The target is a MerR family transcriptional regulator, possibly a single domain of it. The binding site is a mostly helical surface between its leucines and its methionine-rich stretch, where hydrophobic side chains mix with a few polar and charged ones.

Target sequence: MPEKRAKAAYMISAVARQYNIHPQTLRLYEREGLLKPSRSEGNTRLYTDEDLERLELILKLTRDLGVNLAGVEIILNMREKMLEMQRQMEEFIQSLNEELAERFRQWPKESKASLIPVINLPPTPARSGRAESKKGGEAGRQS

Starting minibinder, 71 residues: SSFILEFIINMIKIFIKELKKAGFSKKQIRKILKIIFPEQFAKYLKYSKENGEDPDFTTLDDLIEYVLKET

The predicted pose of the binder on its target:
Amino acid sequence: MPEKRAKAAYMISAVARQYNIHPQTLRLYEREGLLKPSRSEGNTRLYTDEDLERLELILKLTRDLGVNLAGVEIILNMREKMLEMQRQMEEFIQSLNEELAERFRQWPKESKASLIPVINLPPTPARSGRAESKKGGEAGRQS
Amino acid sequence: SSFILEFIINMIKIFIKELKKAGFSKKQIRKILKIIFPEQFAKYLKYSKENGEDPDFTTLDDLIEYVLKET
């Protein structure tokens, strides 16, 4: 099966056991907008690998650093914005390379042996190739 | 290659500035950056070494202090 098949999803009870947290704490994170798990047909919360990656960040910020939930929201929103900026930069560089390639196709044949600069793009972060959730992700369990 | 280095550093600088505006201390900012971007500063150092350039910042603390002094 190629990429883009259905991702694994976990029920709230399995997540609570795996991360040693009370299910009510997971419900609190949802109410505060920190997690947005999808719902099954029976209205049961389903957590994706992307949701678990975000949960791990929430737990590190709260448990290890004592950051309150308002601070966690600020930090995670800024992280998402930075990752979006990275995506936009990568798209800009890609479109620049495509424009340069198109100009090369329009040059006379005898001139094509000269030079056509190609701007190298950085490697795309391996978000889609990791075992963890995909998205404009970050380091750590993204893969 | 220097384009990538500038992008990484500017991304981290923006994040530090916003954390300062949100009221986090220098020590908190350092710890937060290690959690949310654990590899980004290490990537900066790695790419600088591979390009044969001395990095403008050799530690994350140097970068944090530079940004906090600027703002």
């Amino acid at each position: 099966m190629p990429e883009k098949r259905a991702k694994a999803a976990y029920m709230i009870s399995a997540v609570a056991r795996q991360y040693n947290i009370h299910p009510q704490t997971l419900r609190l994170y949802e109410r505060e907008g920190l997690l947005k798990p999808s719902r099954s047909e029976g209205n049961t919360r389903l957590y994706t690998d992307e949701d678990l990656e975000r949960l791990e960040l929430i737990l590190k910020l709260t448990r290890d650093l004592g950051v309150n939930l308002a601070g966690v929201e600020i930090i995670l929103n800024m992280r998402e914005k930075m990752l979006e900026m990275q995506r936009q930069m990568e798209e800009f560089i890609q479109s620049l390379n495509e424009e340069l390639a198109e100009r090369f196709r329009q040059w006379p044949k005898e001139s094509k042996a000269s030079l056509i600069p190609v701007i190298n793009l950085p490697p795309t972060p391996a978000r889609s190739g990791r075992a963890e959730s995909k998205k404009g992700g970050e380091a750590g369990r993204q893969s | 290659s220097s384009f990538i280095l500038e992008f990484i550093i500017n991304m981290i600088k923006i994040f530090i500035k916003e954390l300062k505006k949100a009221g986090f201390s220098k020590k908190q900012i350092r710890k937060i950056l290690k959690i949310i971007f654990p590899e980004q500063f290490a990537k900066y150092l790695k790419y600088s070494k591979e390009n044969g350039e001395d990095p403008d910042f050799t530690t994350l603390d140097d970068l944090i202090e530079y940004v906090l002094k600027e703002t």

The binder's first helix lies along target Ile74, Met78, Met82, Met85, Gln86 and Met89. The following loop and second helix meet target Lys60, Leu61, Leu65, Val67, Ile75, Arg79 and Met82. Each variant carries a substitution in the binder and is compared with the parent sequence, the best design up to that point. All structures and effects come from comparing computed models, and none is measured.

Q: What does p.Lys46Gln, in the second helix, do?

A: Predicted binding is about the same, and the parent sequence stays. Neither lysine nor glutamine holds a steady target contact, so this charge seems dispensable.

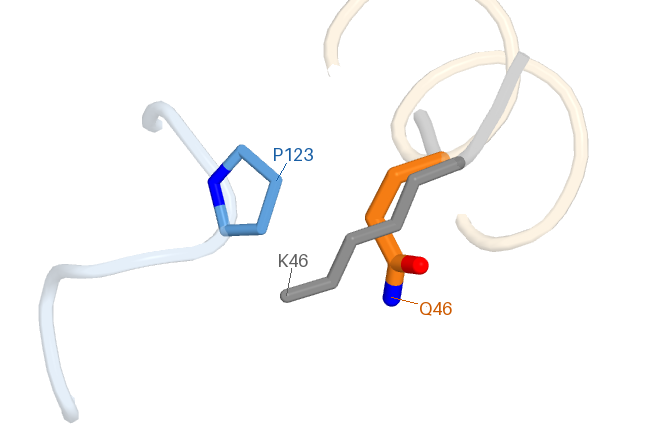
Overlay of p.Lys46Gln near target Pro123, with the old side chain gray, the new one orange and target residues blue. Only one of the repeated predictions is pictured each time, with dashes for its possible hydrogen bonds; only those that persist from model to model count as bonds in the text.

Q: How does p.Ile35Leu, in the same helix, fare?

A: It comes out level in the prediction and is not kept. Isoleucine rests against target Lys60, Leu61 and Leu65. Leucine, equal in size but branched farther out, trades Leu65 for Leu57, apparently an even exchange.

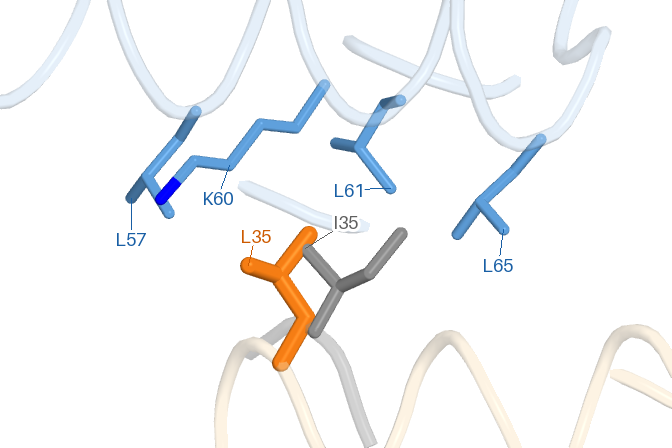
Binder p.Ile35Leu with target Leu57, Lys60, Leu61 and Leu65.

Q: What follows from p.Ile36Asp next door?

A: Predicted binding hardly changes, so Ile36 stays. Isoleucine lies against target Ile75 and Arg79, whereas aspartate forms a salt bridge and a backbone hydrogen bond with Arg79. These polar bonds may offset the lost packing, which includes binder Ile35 on target Leu61 and binder Phe37 on target Arg79.

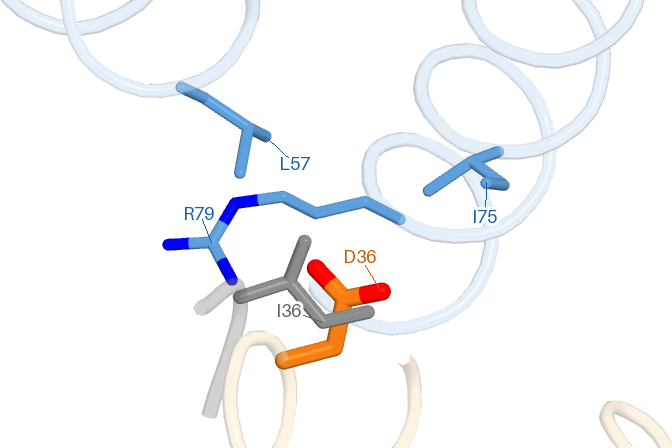
Binder p.Ile36Asp with target Leu57, Ile75 and Arg79.

Q: What about p.Ile32Trp, a turn earlier?

A: It is predicted to destabilize the complex severely and is discarded. Isoleucine nestles against target Ile75, but with tryptophan the model finds no reliable binding arrangement. The large ring system probably does not fit.

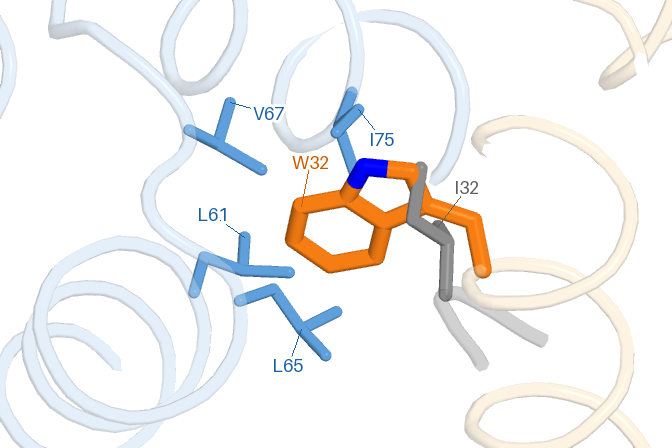
Overlay of p.Ile32Trp with target Leu61, Leu65, Val67 and Ile75.

Q: How does the first helix respond to p.Ile14Lys?

A: The prediction is essentially a tie, leaving the parent sequence in place. Isoleucine touches target Met82, while lysine has no lasting partner. Binder Met11, Phe15 and Phe37 also cover that methionine, which may make this contact expendable.

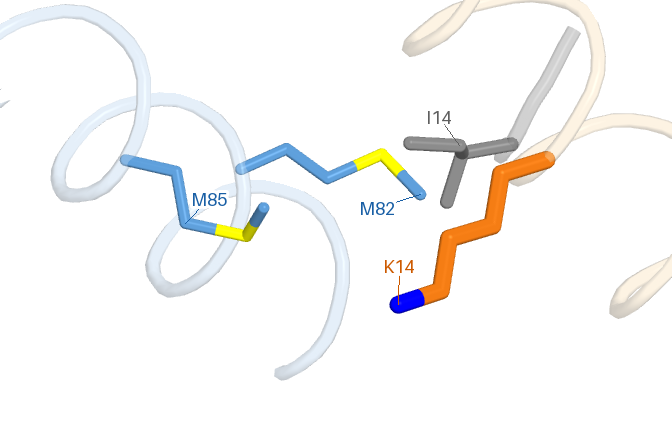
Binder p.Ile14Lys with target Met82 and Met85.

Q: And to p.Leu19Gln?

A: This variant comes out far behind in the prediction and is dropped. Leucine sits against target Met78, and glutamine leaves the placement of the binder uncertain. A polar amide likely suits this greasy patch poorly, and it may also disturb the binder's own core.

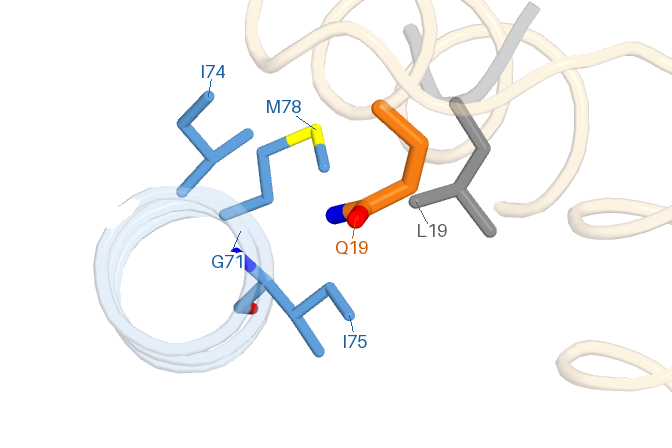
Overlay of p.Leu19Gln with target Gly71, Ile74, Ile75 and Met78.

Q: What is the effect of p.Asn51Met, in the second helix?

A: Predicted binding is stronger, and the variant becomes the parent sequence. Neither residue touches the target consistently. Elsewhere, binder Ile4 gains target Met89, while binder Leu19, Ile35 and Phe37 lose target Met78, Leu61 and Arg79, respectively. These contacts do not explain the improvement.

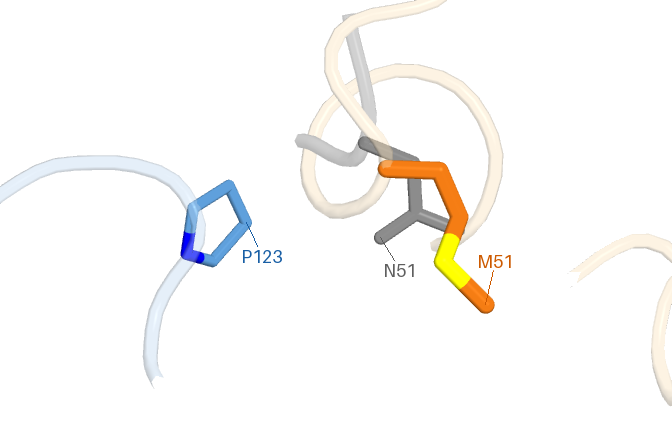
Overlay of p.Asn51Met near target Pro123.

Q: With Met51 present, what does p.Ile35Leu do?

A: It is predicted to boost binding and is carried forward. Isoleucine here contacts target Lys60 and Leu65, whereas leucine reaches Leu57, Lys60 and Leu61. The binder also shifts: its Phe3, Met11 and Phe15 gain target Phe92, Met85 and Lys81, respectively, while its Ile4, Phe7 and Ile14 give up contacts. The same substitution was neutral earlier, so its value seems to depend on the surrounding sequence.

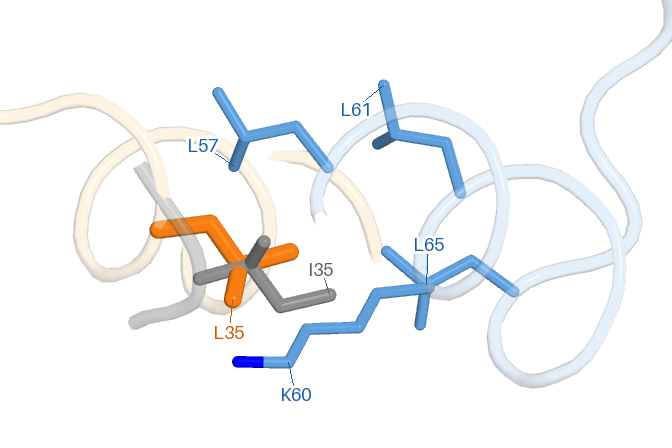
Binder p.Ile35Leu among target Leu57, Lys60, Leu61 and Leu65.

Q: What happens with p.Asp61Pro, in the third helix?

A: Predicted binding is much weaker, so Asp61 remains. Neither side chain has a steady target partner, yet the binder moves, its Phe3 leaving target Phe92 and its Phe15 leaving target Lys81 and Met85, despite some gains along the first helix. Proline lacks a backbone NH and may distort the helix that supports the binding face.

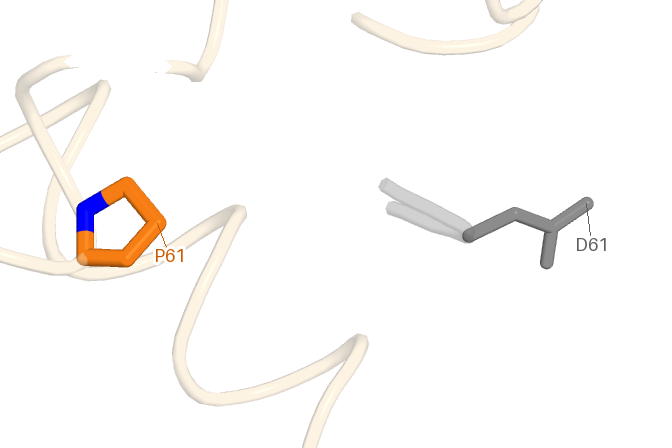
Overlay of p.Asp61Pro, with no target residue close enough to draw.

Q: How does p.Ile4Tyr, early in the first helix, compare?

A: It draws even in the prediction and is set aside. Isoleucine only grazes target Met89 and Ile93, while tyrosine settles against Ile93 and Pro122. As the binder repositions, its Phe3 loses target Phe92 and its Phe15 swaps target Lys81 and Met85 for Arg79, so gains and losses may cancel.

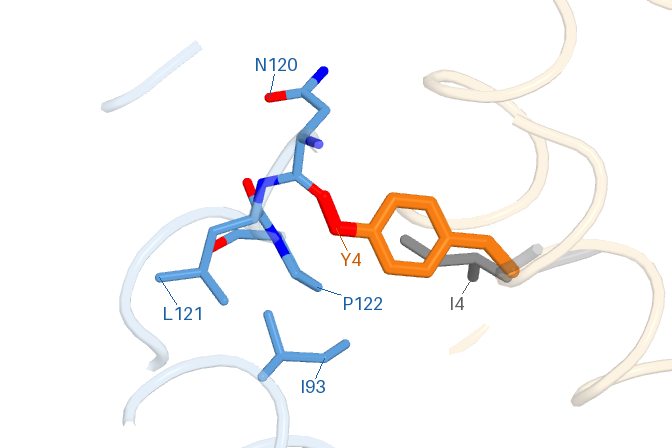
Overlay of p.Ile4Tyr with target Ile93, Asn120, Leu121 and Pro122.

Q: What does p.Phe3Pro do beside it?

A: The variant comes out ahead in the prediction and is the new parent sequence. Phenylalanine presses on target Met89 and Phe92, whereas proline just brushes Met89. The binder shifts so that its Phe7 gains target Met82 and Gln86 and its Phe15 gains target Arg79, though some other contacts lapse. Proline is well tolerated at the start of a helix, and it may help by seating this one differently.

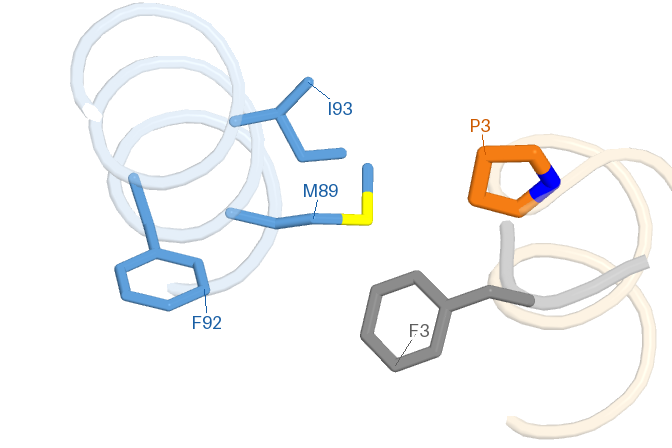
Binder p.Phe3Pro with target Met89, Phe92 and Ile93.

Q: What if that position changes again, through p.Pro3Val?

A: Valine is predicted to diminish binding sharply, so proline stays. The light touch on target Met89 disappears, and in the shifted complex binder Phe7 and Gln40 lose target Met82 while binder Phe15 loses target Arg79. Small size alone seems insufficient, which suggests that proline's backbone constraint matters.

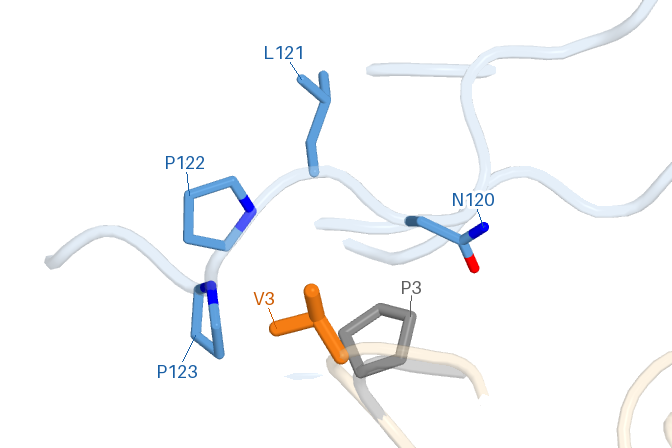
Overlay of p.Pro3Val with target Asn120, Leu121, Pro122 and Pro123.

Q: What comes of p.Ala42Glu, in the second helix?

A: Predicted binding is roughly unchanged, and the variant is not adopted. Neither residue engages the target steadily. The binder slides, its Ile4 gaining target Met89 and Phe92 as its Phe7 loses target Met82 and Gln86, with no evident net benefit.

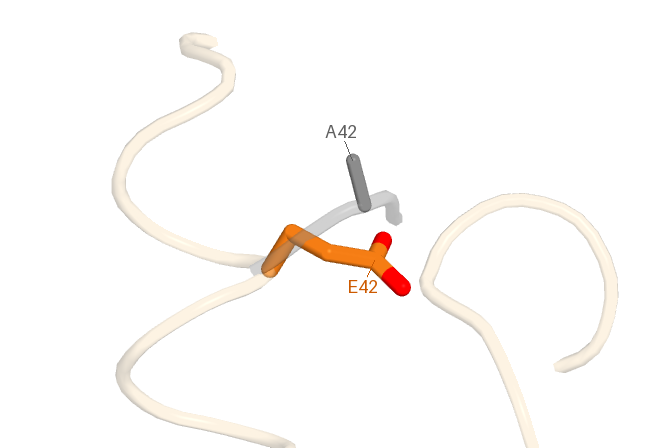
Binder p.Ala42Glu, with no target residue within drawing range.

Q: How does p.Phe7Tyr, in the first helix, perform?

A: It comes out behind in the prediction, and Phe7 is retained. Phenylalanine spans target Met82, Met85, Gln86 and Met89. Tyrosine hydrogen-bonds to the backbone of Met82 and Gln86 but keeps packing only with Gln86 and Met89. The hydroxyl's bonds apparently do not repay the lost methionine packing.

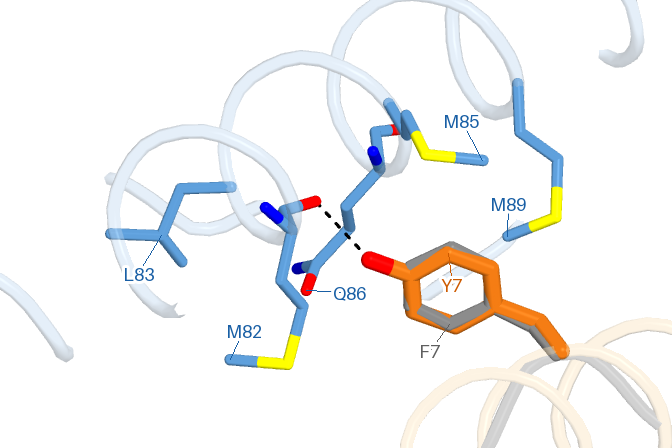
Overlay of p.Phe7Tyr with target Met82, Leu83, Met85, Gln86 and Met89.

Q: What is the result of p.Lys43Tyr, in the second helix?

A: It is predicted to leave the complex about as stable, so the parent sequence stands. Lysine forms a salt bridge with target Glu90, which tyrosine merely skims as the binder shifts. That bridge probably contributes little, as is common for ion pairs exposed to water.

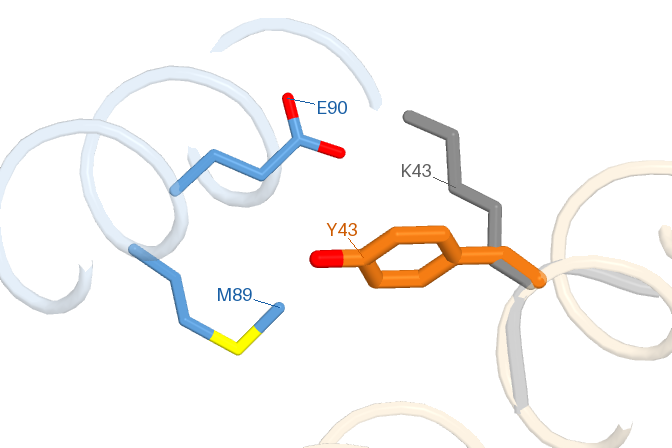
Overlay of p.Lys43Tyr with target Met89 and Glu90.

Q: What does p.Glu18Arg do in the first helix?

A: Predicted binding is far weaker, and glutamate is kept. Both side chains lie against target Met78, but with arginine, binder Phe7, Phe15 and Phe24 lose target Met82, Arg79 and Gly71, respectively. The charge reversal may be unwelcome near target Arg79 and Lys81, although the contacts show no direct repulsion.

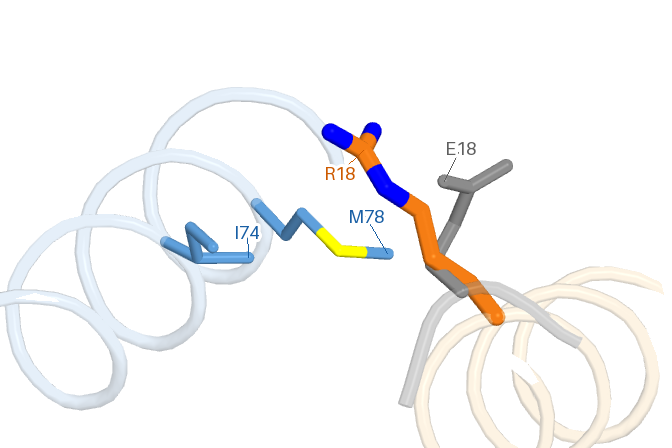
Binder p.Glu18Arg with target Ile74 and Met78.

Q: And p.Phe15Leu, a turn earlier?

A: The substitution is predicted to destabilize the complex greatly and is rejected. Phenylalanine covers target Met78, Arg79 and Met82, while leucine reaches only Met78. The binder moves, and its Glu18 and Leu19 lose that methionine as its Ile14 gains it. Hydrophobicity alone seems inadequate without the ring's breadth.

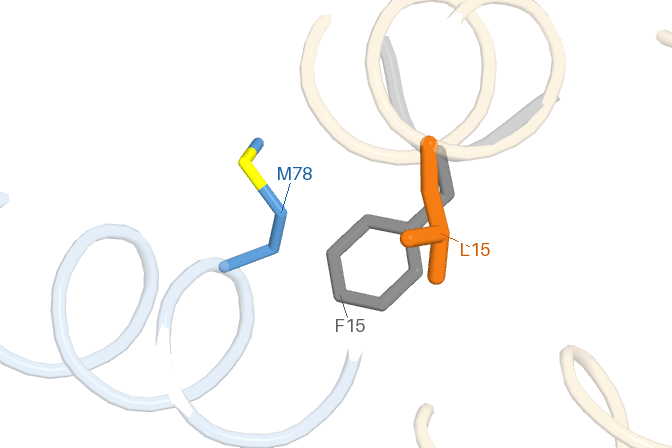
Overlay of p.Phe15Leu with target Met78.

The best design overall combines p.Phe3Pro, p.Ile35Leu and p.Asn51Met. It comes out far ahead of the starting binder in the prediction, with a confidently modelled interface.

Final sequence: SSPILEFIINMIKIFIKELKKAGFSKKQIRKILKLIFPEQFAKYLKYSKEMGEDPDFTTLDDLIEYVLKET

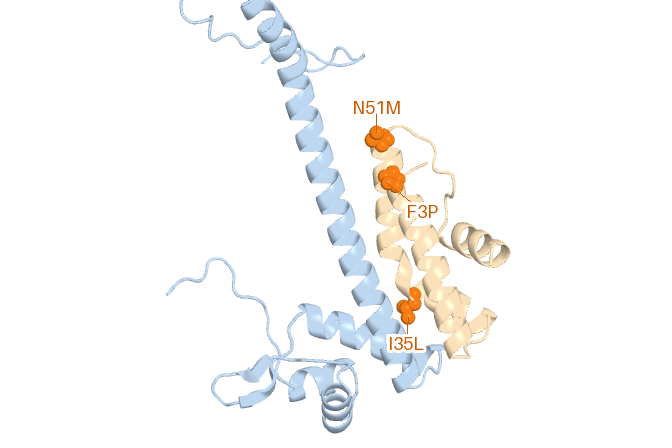
The whole final complex, with the target pale blue, the binder pale orange and the side chains changed from the start as orange spheres.

For this target, the predictions favor a largely hydrophobic binding face. Binder Phe7 and Phe15, joined by Met11, cover the stretch from target Met78 to Met89, and both do best as phenylalanine among the residues tried. Aliphatic binder Leu19 and Ile32 meet target Ile75, while binder Leu35 reaches target Leu57, Lys60 and Leu61. The models also prefer Pro3 at the start of the binder's first helix, Glu18 over arginine, and Met51 for reasons that remain unclear.

Binder positions 4, 14, 36, 42, 43 and 46 tolerate the substitutions tried, and new polar bonds at 7 or 36 bring no predicted gain. The predictions argue against valine at 3, a hydroxyl at 7, a smaller side chain at 15, positive charge at 18, a polar amide at 19, a bulky ring at 32 and proline at 61.